Mutating a nanobody against a phage virion protein

The target is a virion protein from an unclassified Caudoviricetes phage, possibly a single domain of it: MSTRLFTVPVVMGDLNRVAERIVRQIVVNSVATLREVTPRDTSWARANWVPNIGAPRTDPLGNYPGRGGHAGPQLQEQDTLATRVLLQYRLNMGAVYISNNVPYIGRLNEGSSGQAPAGFVQSAIARVIQDTIRQFGGRDISRG

The starting nanobody, numbered sequentially along its chain like the target: EVQLVESGGGLVQAGGSLRLSCVASGITIKNNLLAWYRQPPGNERDWVATIYSESTYYADSVKGRFTVSRDNAKNTLYLQMNSLEPEDTATYYCWDFITEIWGQGTLVTVSS

Folding the sequences together gives this model.
Amino acid sequence: MSTRLFTVPVVMGDLNRVAERIVRQIVVNSVATLREVTPRDTSWARANWVPNIGAPRTDPLGNYPGRGGHAGPQLQEQDTLATRVLLQYRLNMGAVYISNNVPYIGRLNEGSSGQAPAGFVQSAIARVIQDTIRQFGGRDISRG
Amino acid sequence: EVQLVESGGGLVQAGGSLRLSCVASGITIKNNLLAWYRQPPGNERDWVATIYSESTYYADSVKGRFTVSRDNAKNTLYLQMNSLEPEDTATYYCWDFITEIWGQGTLVTVSS
């Protein structure tokens, strides 16, 4: 499989309601962080971090807007799709995948843009996991 | 302690405006899917508005009159309510879909 698809699998388990909240928080933070750190030279790429339940998406949102273009409609479409996943997700539905199907997303993650270093996707996911664990660390889950 | 705390409710005449606030503590809500609901006296809780990322969604009954927004630096959700009608009388609650936390509510009374 090419490098154009990035998937952030979230562990599905037979965990209680707390696990669902943690999964939703990871999804929300991942989409937000990836959108923030993705190079804007290809505004289309940052609009294309899309969650989906059960399987990764296989097509990009919209078309490349051209150099210097703006992917405003795709950012709104991304928000709508993410909202649907967050409202619908339950533990028994399988994993949530976050994917980016822009054809050159792999090249961006290899450092082809001056706006982001090589490996920025991996760095963003590491930061998300650390921040989300910190948010839930120290909480008394039994109160929940 | 994780809390959502609403404020800004009160008595207002029809046609007036109020701004409600929902301050979160113990959690960061900046990325979260957040909503306002309202419960009219003697009735069930009704959805009012939702905000996620840069997108907002509204119930038909409030569209054009209410605006939901968020200030991430203050960890606060807002509901600006304009052109208030007696039918808007309710206890207003904020809700975080991600963590499943409700606020305690703030009462809005709109007199004719």

Every structure and every change in binding described here comes from computational prediction, and none is measured.

With the starting nanobody as the baseline, is binding worse or better when its serine 53 is mutated to tyrosine?

Prediction: Far worse. Ser53, in CDR2, hydrogen bonds to the target's Arg35 and Asp79, while the tyrosine variant has no reliable placement on the target. A rigid ring probably cannot put its hydroxyl where serine's sits.

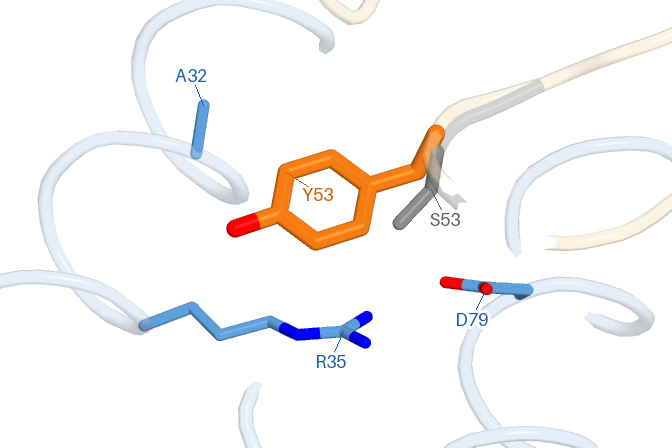
Serine 53 to tyrosine near the target's Ala32, Arg35 and Asp79, with the old side chain gray, the new one orange and target residues blue. In every panel, a dashed line is a polar contact in that particular model; the text follows the consensus of the predictions, so the two can differ.

Can you tell whether asparagine 32 to serine, with glutamate 100 to alanine, affects binding?

Prediction: It seems to, and binding weakens sharply. Asn32, in CDR1, hydrogen bonds to the target's Gln25, and Glu100, in CDR3, forms salt bridges with the target's Arg17, Arg21 and Arg24. The variant's binding mode is uncertain, and either the shorter reach or the lost charge could be responsible.

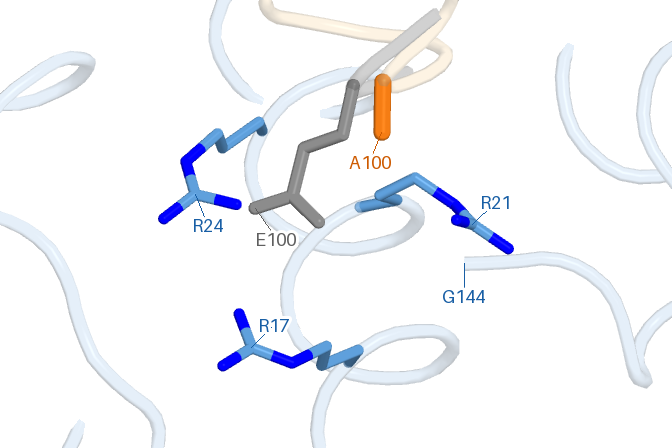
Glutamate 100 to alanine, with the target's Arg17, Arg21 and Arg24.

What is the net effect of changing asparagine 32 to phenylalanine?

Prediction: A large loss in binding. No trustworthy complex emerges. Phenylalanine has no polar group to take over the hydrogen bond to the target's Gln25, which suggests that this spot needs one.

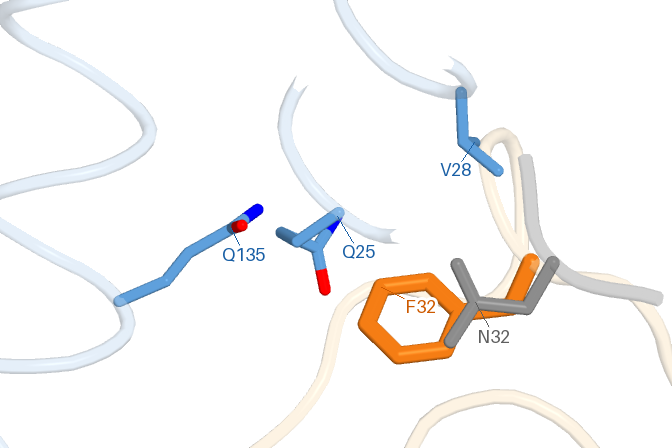
Asparagine 32 to phenylalanine, with the target's Gln25, Val28 and Gln135.

Does binding rise or fall with asparagine 32 to tyrosine and serine 55 to phenylalanine?

Prediction: It falls steeply. In the baseline, Asn32 bonds to the target's Gln25, and Ser55, in CDR2, sits against the target's Asp79 and hydrogen bonds to it. The variant cannot be placed with confidence. Rings may suit these polar sites poorly, but the trial cannot separate the two mutations.

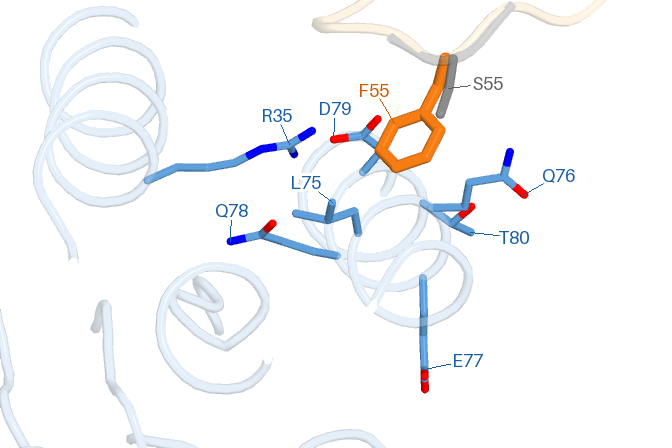
Serine 55 to phenylalanine, laid onto the baseline's pose, near the target's Arg35, Gln76, Asp79 and Thr80.

Does leucine 33 to phenylalanine make a difference to binding?

Prediction: It seems to, with binding much weaker. Leu33, in CDR1, rests against Thr83 and Leu87 on a target helix. Phenylalanine is also hydrophobic, yet it yields no dependable pose, so shape probably matters here too.

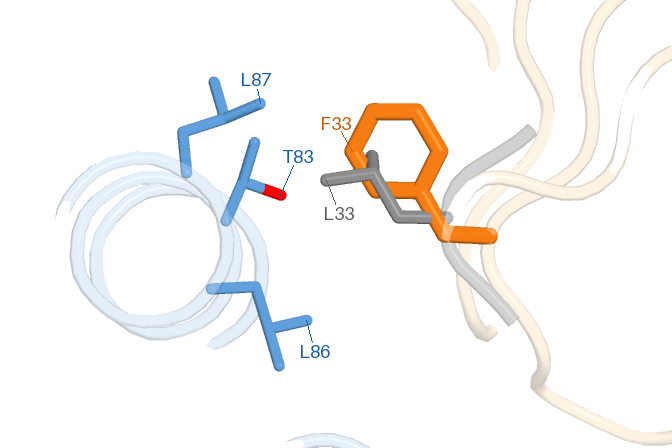
Leucine 33 to phenylalanine, with the target's Thr83, Leu86 and Leu87.

Where do leucine 33 to alanine and glutamate 100 to serine leave binding overall?

Prediction: At a heavy net loss. Alanine offers little to pack against the target's Thr83 and Leu87, and serine has no charge for the target's arginines. Either could explain why the variant finds no convincing fit.

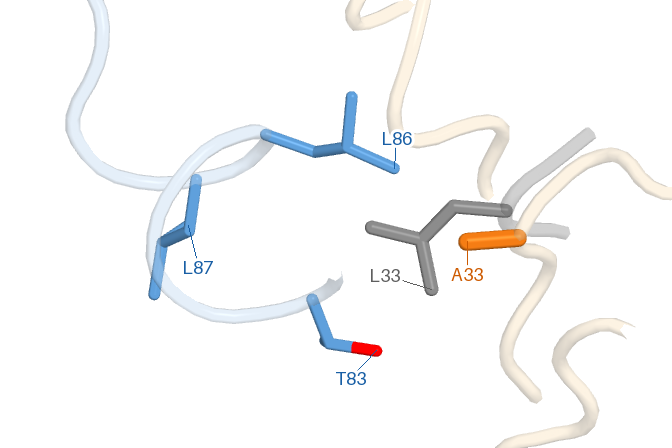
Leucine 33 to alanine, with the target's Thr83, Leu86 and Leu87.

Is binding better or worse with serine 53 to glycine and threonine 99 to serine?

Prediction: Much worse. The variant's position on the target is unresolved. Glycine removes the hydroxyl that bonds to the target's Arg35 and Asp79, whereas Thr99, in CDR3, only grazes the target's Arg21 and Gln25. That makes glycine the likelier cause, though it is not tried alone.

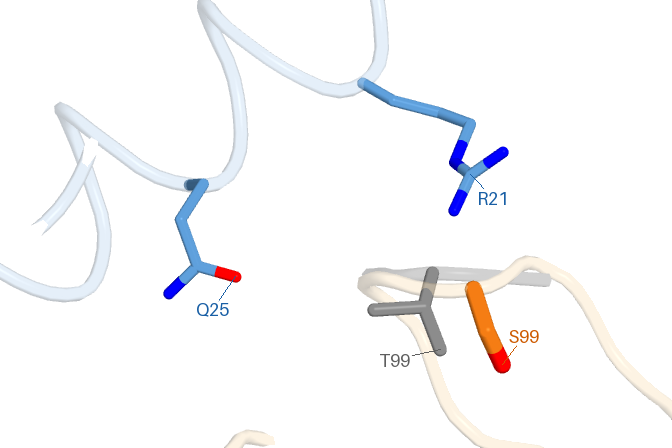
Threonine 99 to serine, with the target's Arg21 and Gln25.

Would you expect glutamate 100 to glycine to alter binding?

Prediction: It appears to weaken it greatly. This mutation alone is enough to leave no credible pose. Glycine cannot pair with the target's Arg17, Arg21 and Arg24, so lost charge is a plausible reason, though it may also loosen the loop.

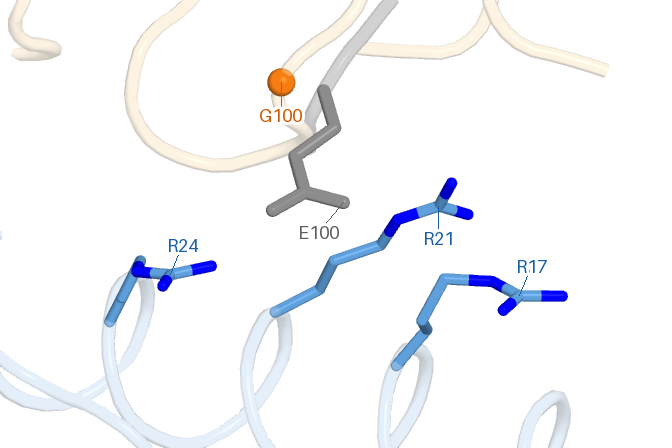
Glutamate 100 to glycine, with the target's Arg17, Arg21 and Arg24.

What is the combined effect of asparagine 31 to valine and isoleucine 98 to leucine?

Prediction: A large net loss in binding. Asn31, in CDR1, lies against the target's Ala32, and Ile98, in CDR3, against the target's Arg24, Gln25 and Leu86. The variant has no reliable pose. Valine removes an amide and leucine moves a branch point, and the contacts do not say which matters.

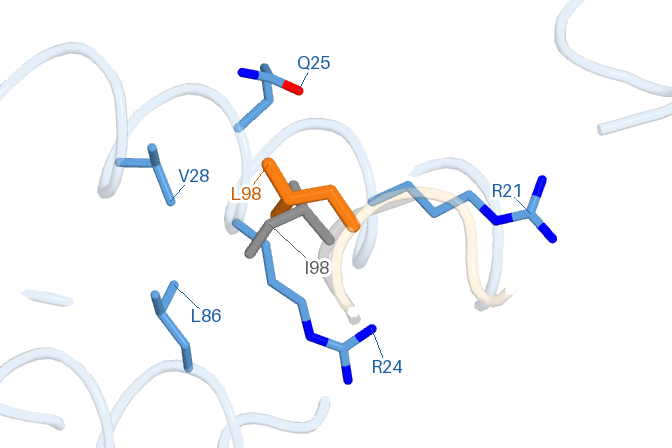
Isoleucine 98 to leucine, with the target's Arg24, Gln25, Val28 and Leu86.

Is binding stronger or weaker with asparagine 31 to leucine?

Prediction: Far weaker. A nonpolar side chain might seem a good neighbor for the target's Ala32, but the modelled complex becomes unreliable. The packing contact does not explain this; perhaps asparagine's polar amide matters too.

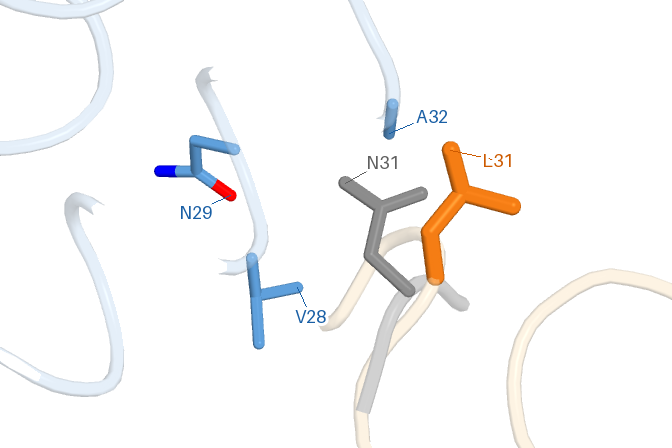
Asparagine 31 to leucine, with the target's Val28, Asn29 and Ala32.

Does binding respond when serine 53 to tyrosine is paired with glutamate 100 to alanine?

Prediction: It seems to, and it drops sharply. The variant gives up serine's bonds to the target's Arg35 and Asp79 along with glutamate's salt bridges, and has no clear binding mode. Tyrosine alone already does this, so we learn little about alanine.

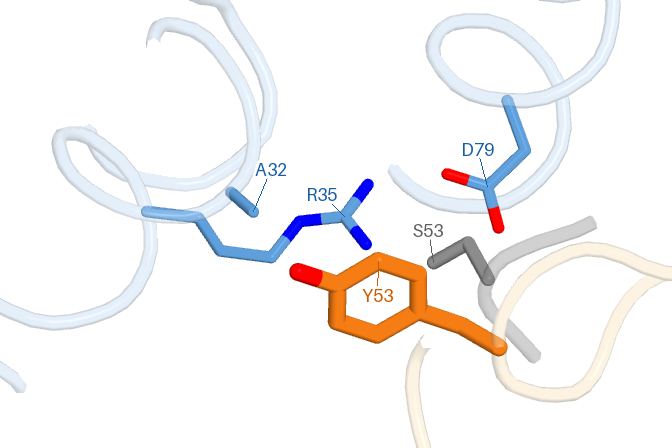
Serine 53 to tyrosine, with the target's Ala32, Arg35 and Asp79.

What is the net result of leucine 33 to tyrosine?

Prediction: A large loss in binding. As with phenylalanine, no convincing pose replaces the one with leucine against the target's Thr83 and Leu87. Together the two trials suggest that an aromatic ring fits this spot poorly.

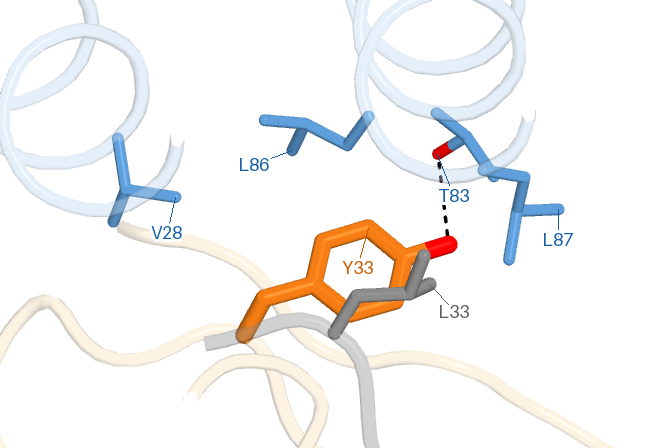
Leucine 33 to tyrosine, with the target's Val28, Thr83, Leu86 and Leu87.

Is binding worse or better with asparagine 32 to glutamine and phenylalanine 97 to histidine?

Prediction: Better. Gln32 keeps an amide and the hydrogen bond to the target's Gln25. His97, in CDR3, preserves phenylalanine's backbone bond to the target's Arg24 and its packing against the target's Leu87, and adds a hydrogen bond to the backbone of the target's Leu86. The binder's Glu100 also now packs against Arg24. A ring that can both pack and hydrogen bond may explain the gain, but neither mutation is tried alone. Both enter the baseline.

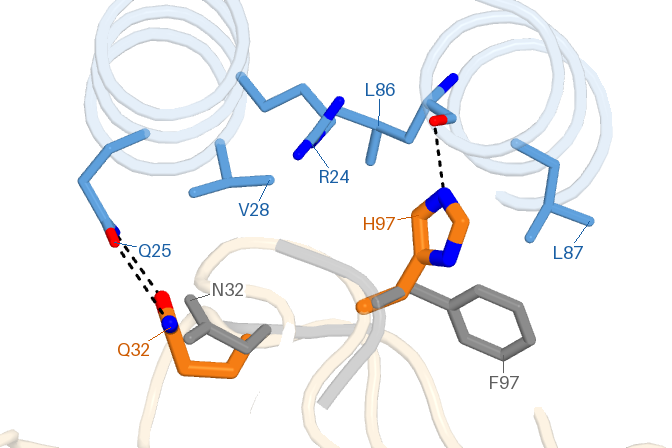
Phenylalanine 97 to histidine and asparagine 32 to glutamine, with the target's Arg24, Gln25, Leu86 and Leu87.

On this baseline, can you tell whether glutamate 100 to alanine affects binding?

Prediction: It seems to, and binding weakens greatly. The salt bridges to the target's Arg17, Arg21 and Arg24 vanish, and alanine makes no lasting contact. The binder's Asn31 also loses its packing on the target's Val28 and its hydrogen bond to Asn29, and the binder's Glu54 loses its backbone bond to the target's Asp79. New packing by the binder's Tyr57, Trp95 and His97 does not compensate. Since alanine fares poorly just as glycine does, the charge probably anchors the interface.

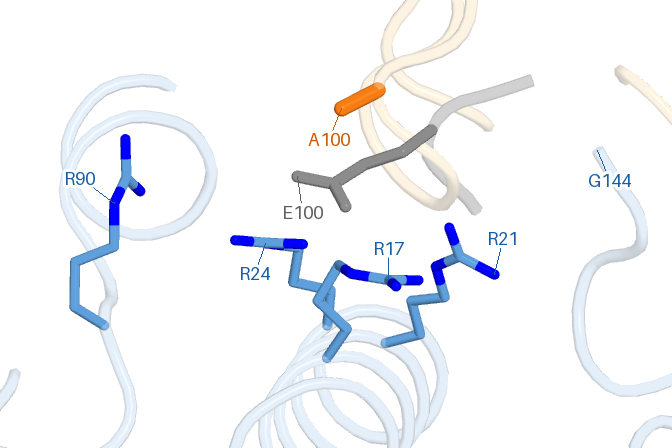
Glutamate 100 to alanine, with the target's Arg17, Arg21, Arg24 and Arg90.

What is the net effect of isoleucine 27 to glutamate?

Prediction: Essentially none. Ile27, in CDR1, only brushes the target's Gln135 and Arg139. Glutamate could in principle pair with that arginine but forms no steady contact, so this position seems peripheral. The baseline keeps isoleucine.

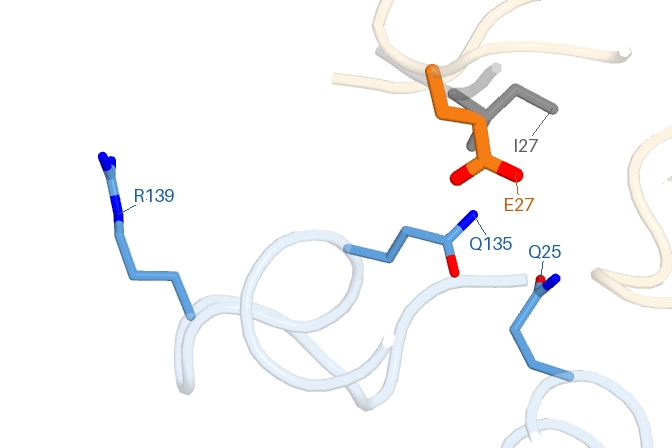
Isoleucine 27 to glutamate, with the target's Gln25, Gln135 and Arg139.

Does binding fare better or worse with isoleucine 98 to tyrosine?

Prediction: Far worse. In this baseline, Ile98 nestles among the target's Arg24, Gln25, Val28 and Leu86, with a backbone hydrogen bond to Arg24. Tyrosine leaves the pose in doubt, probably because this enclosed site is particular about shape.

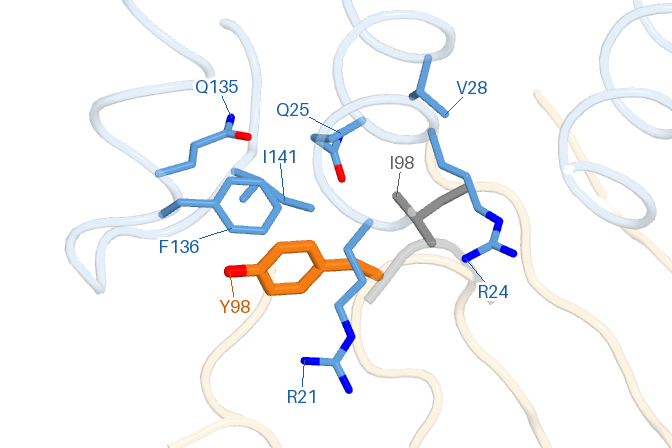
Isoleucine 98 to tyrosine, with the target's Arg21, Arg24, Gln25, Val28 and Phe136.

Do serine 53 to arginine and threonine 99 to isoleucine, taken together, change binding?

Prediction: They don't appear to. Arg53 gives up serine's hydrogen bond to the target's Asp79 and lies against the target's Ala32 and Arg35, bringing positive charges close together. Ile99 packs against the target's Phe136, which threonine does not. The binder's Asn31 and Glu54 lose the same contacts as with alanine at 100. Gains and losses may cancel, but position 53 can evidently hold a long, flexible side chain in this pairing. Neither mutation is kept.

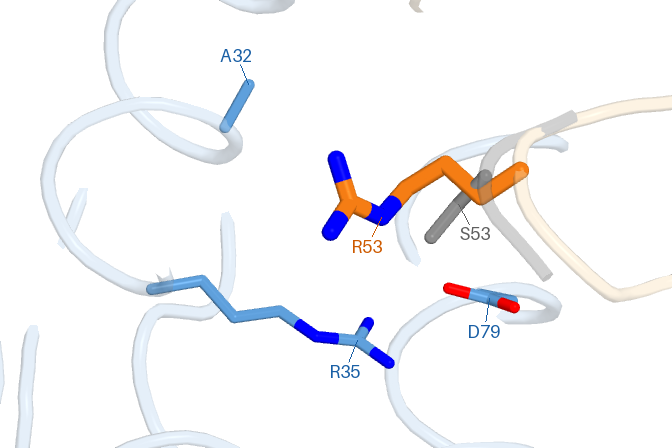
Serine 53 to arginine, with the target's Ala32, Arg35 and Asp79.

What is the overall effect of threonine 99 to leucine?

Prediction: A net gain in binding. Threonine only skims the target's Arg21, Gln25 and Gln135. Leucine packs against the target's Phe136, and its backbone hydrogen bonds to the target's Arg21. The longer hydrophobic side chain probably reaches an aromatic surface that threonine leaves unused. Leu99 joins the baseline.

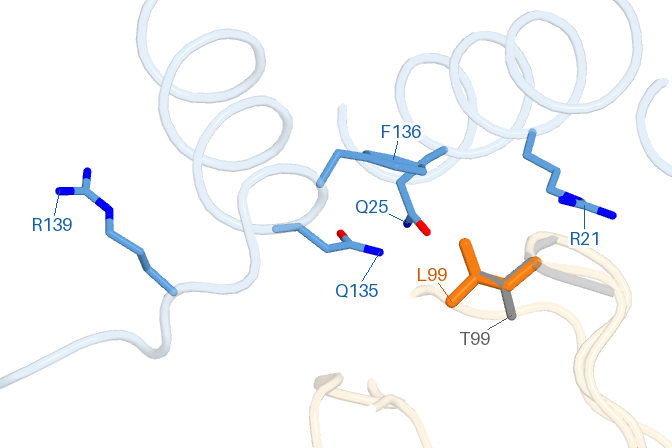
Threonine 99 to leucine, with the target's Arg21, Gln25, Gln135 and Phe136.

The best design overall carries Gln32, His97 and Leu99. It is predicted to bind far better than the starting nanobody, and its modelled interface is a confident one.

Its sequence is: EVQLVESGGGLVQAGGSLRLSCVASGITIKNQLLAWYRQPPGNERDWVATIYSESTYYADSVKGRFTVSRDNAKNTLYLQMNSLEPEDTATYYCWDHILEIWGQGTLVTVSS

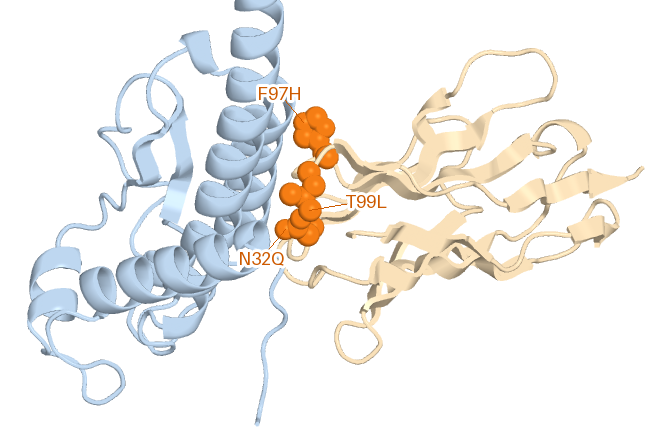
The whole final complex, with the target pale blue, the binder pale orange and the side chains that differ from the start as orange spheres.

So what does this helical target surface want from a binder? In CDR3, the predictions favor glutamate at 100, facing the target's Arg17, Arg21 and Arg24, with isoleucine at 98 against the target's Val28 and Leu86 and leucine at 99 reaching the target's Phe136. They favor histidine at 97, beside the target's Leu86 and Leu87, though only as tested together with glutamine at 32.

In CDR1, they favor amides at 31 and 32, bonding to the target's Asn29 and Gln25, and leucine at 33 against the target's Thr83, Leu86 and Leu87. In CDR2, they favor keeping the serines at 53 and 55 around the target's Asp79, although arginine at 53 is tolerated alongside isoleucine at 99. The binder's Tyr52, Glu54 and Tyr57 also contact that stretch of the target but are never varied.

The predictions argue against removing the negative charge at 100, against leucine at 31, and against the aromatic replacements tried at 32, 33, 53 and 98. They favor keeping the existing polar contacts and close packing, and adding contacts that leave these intact.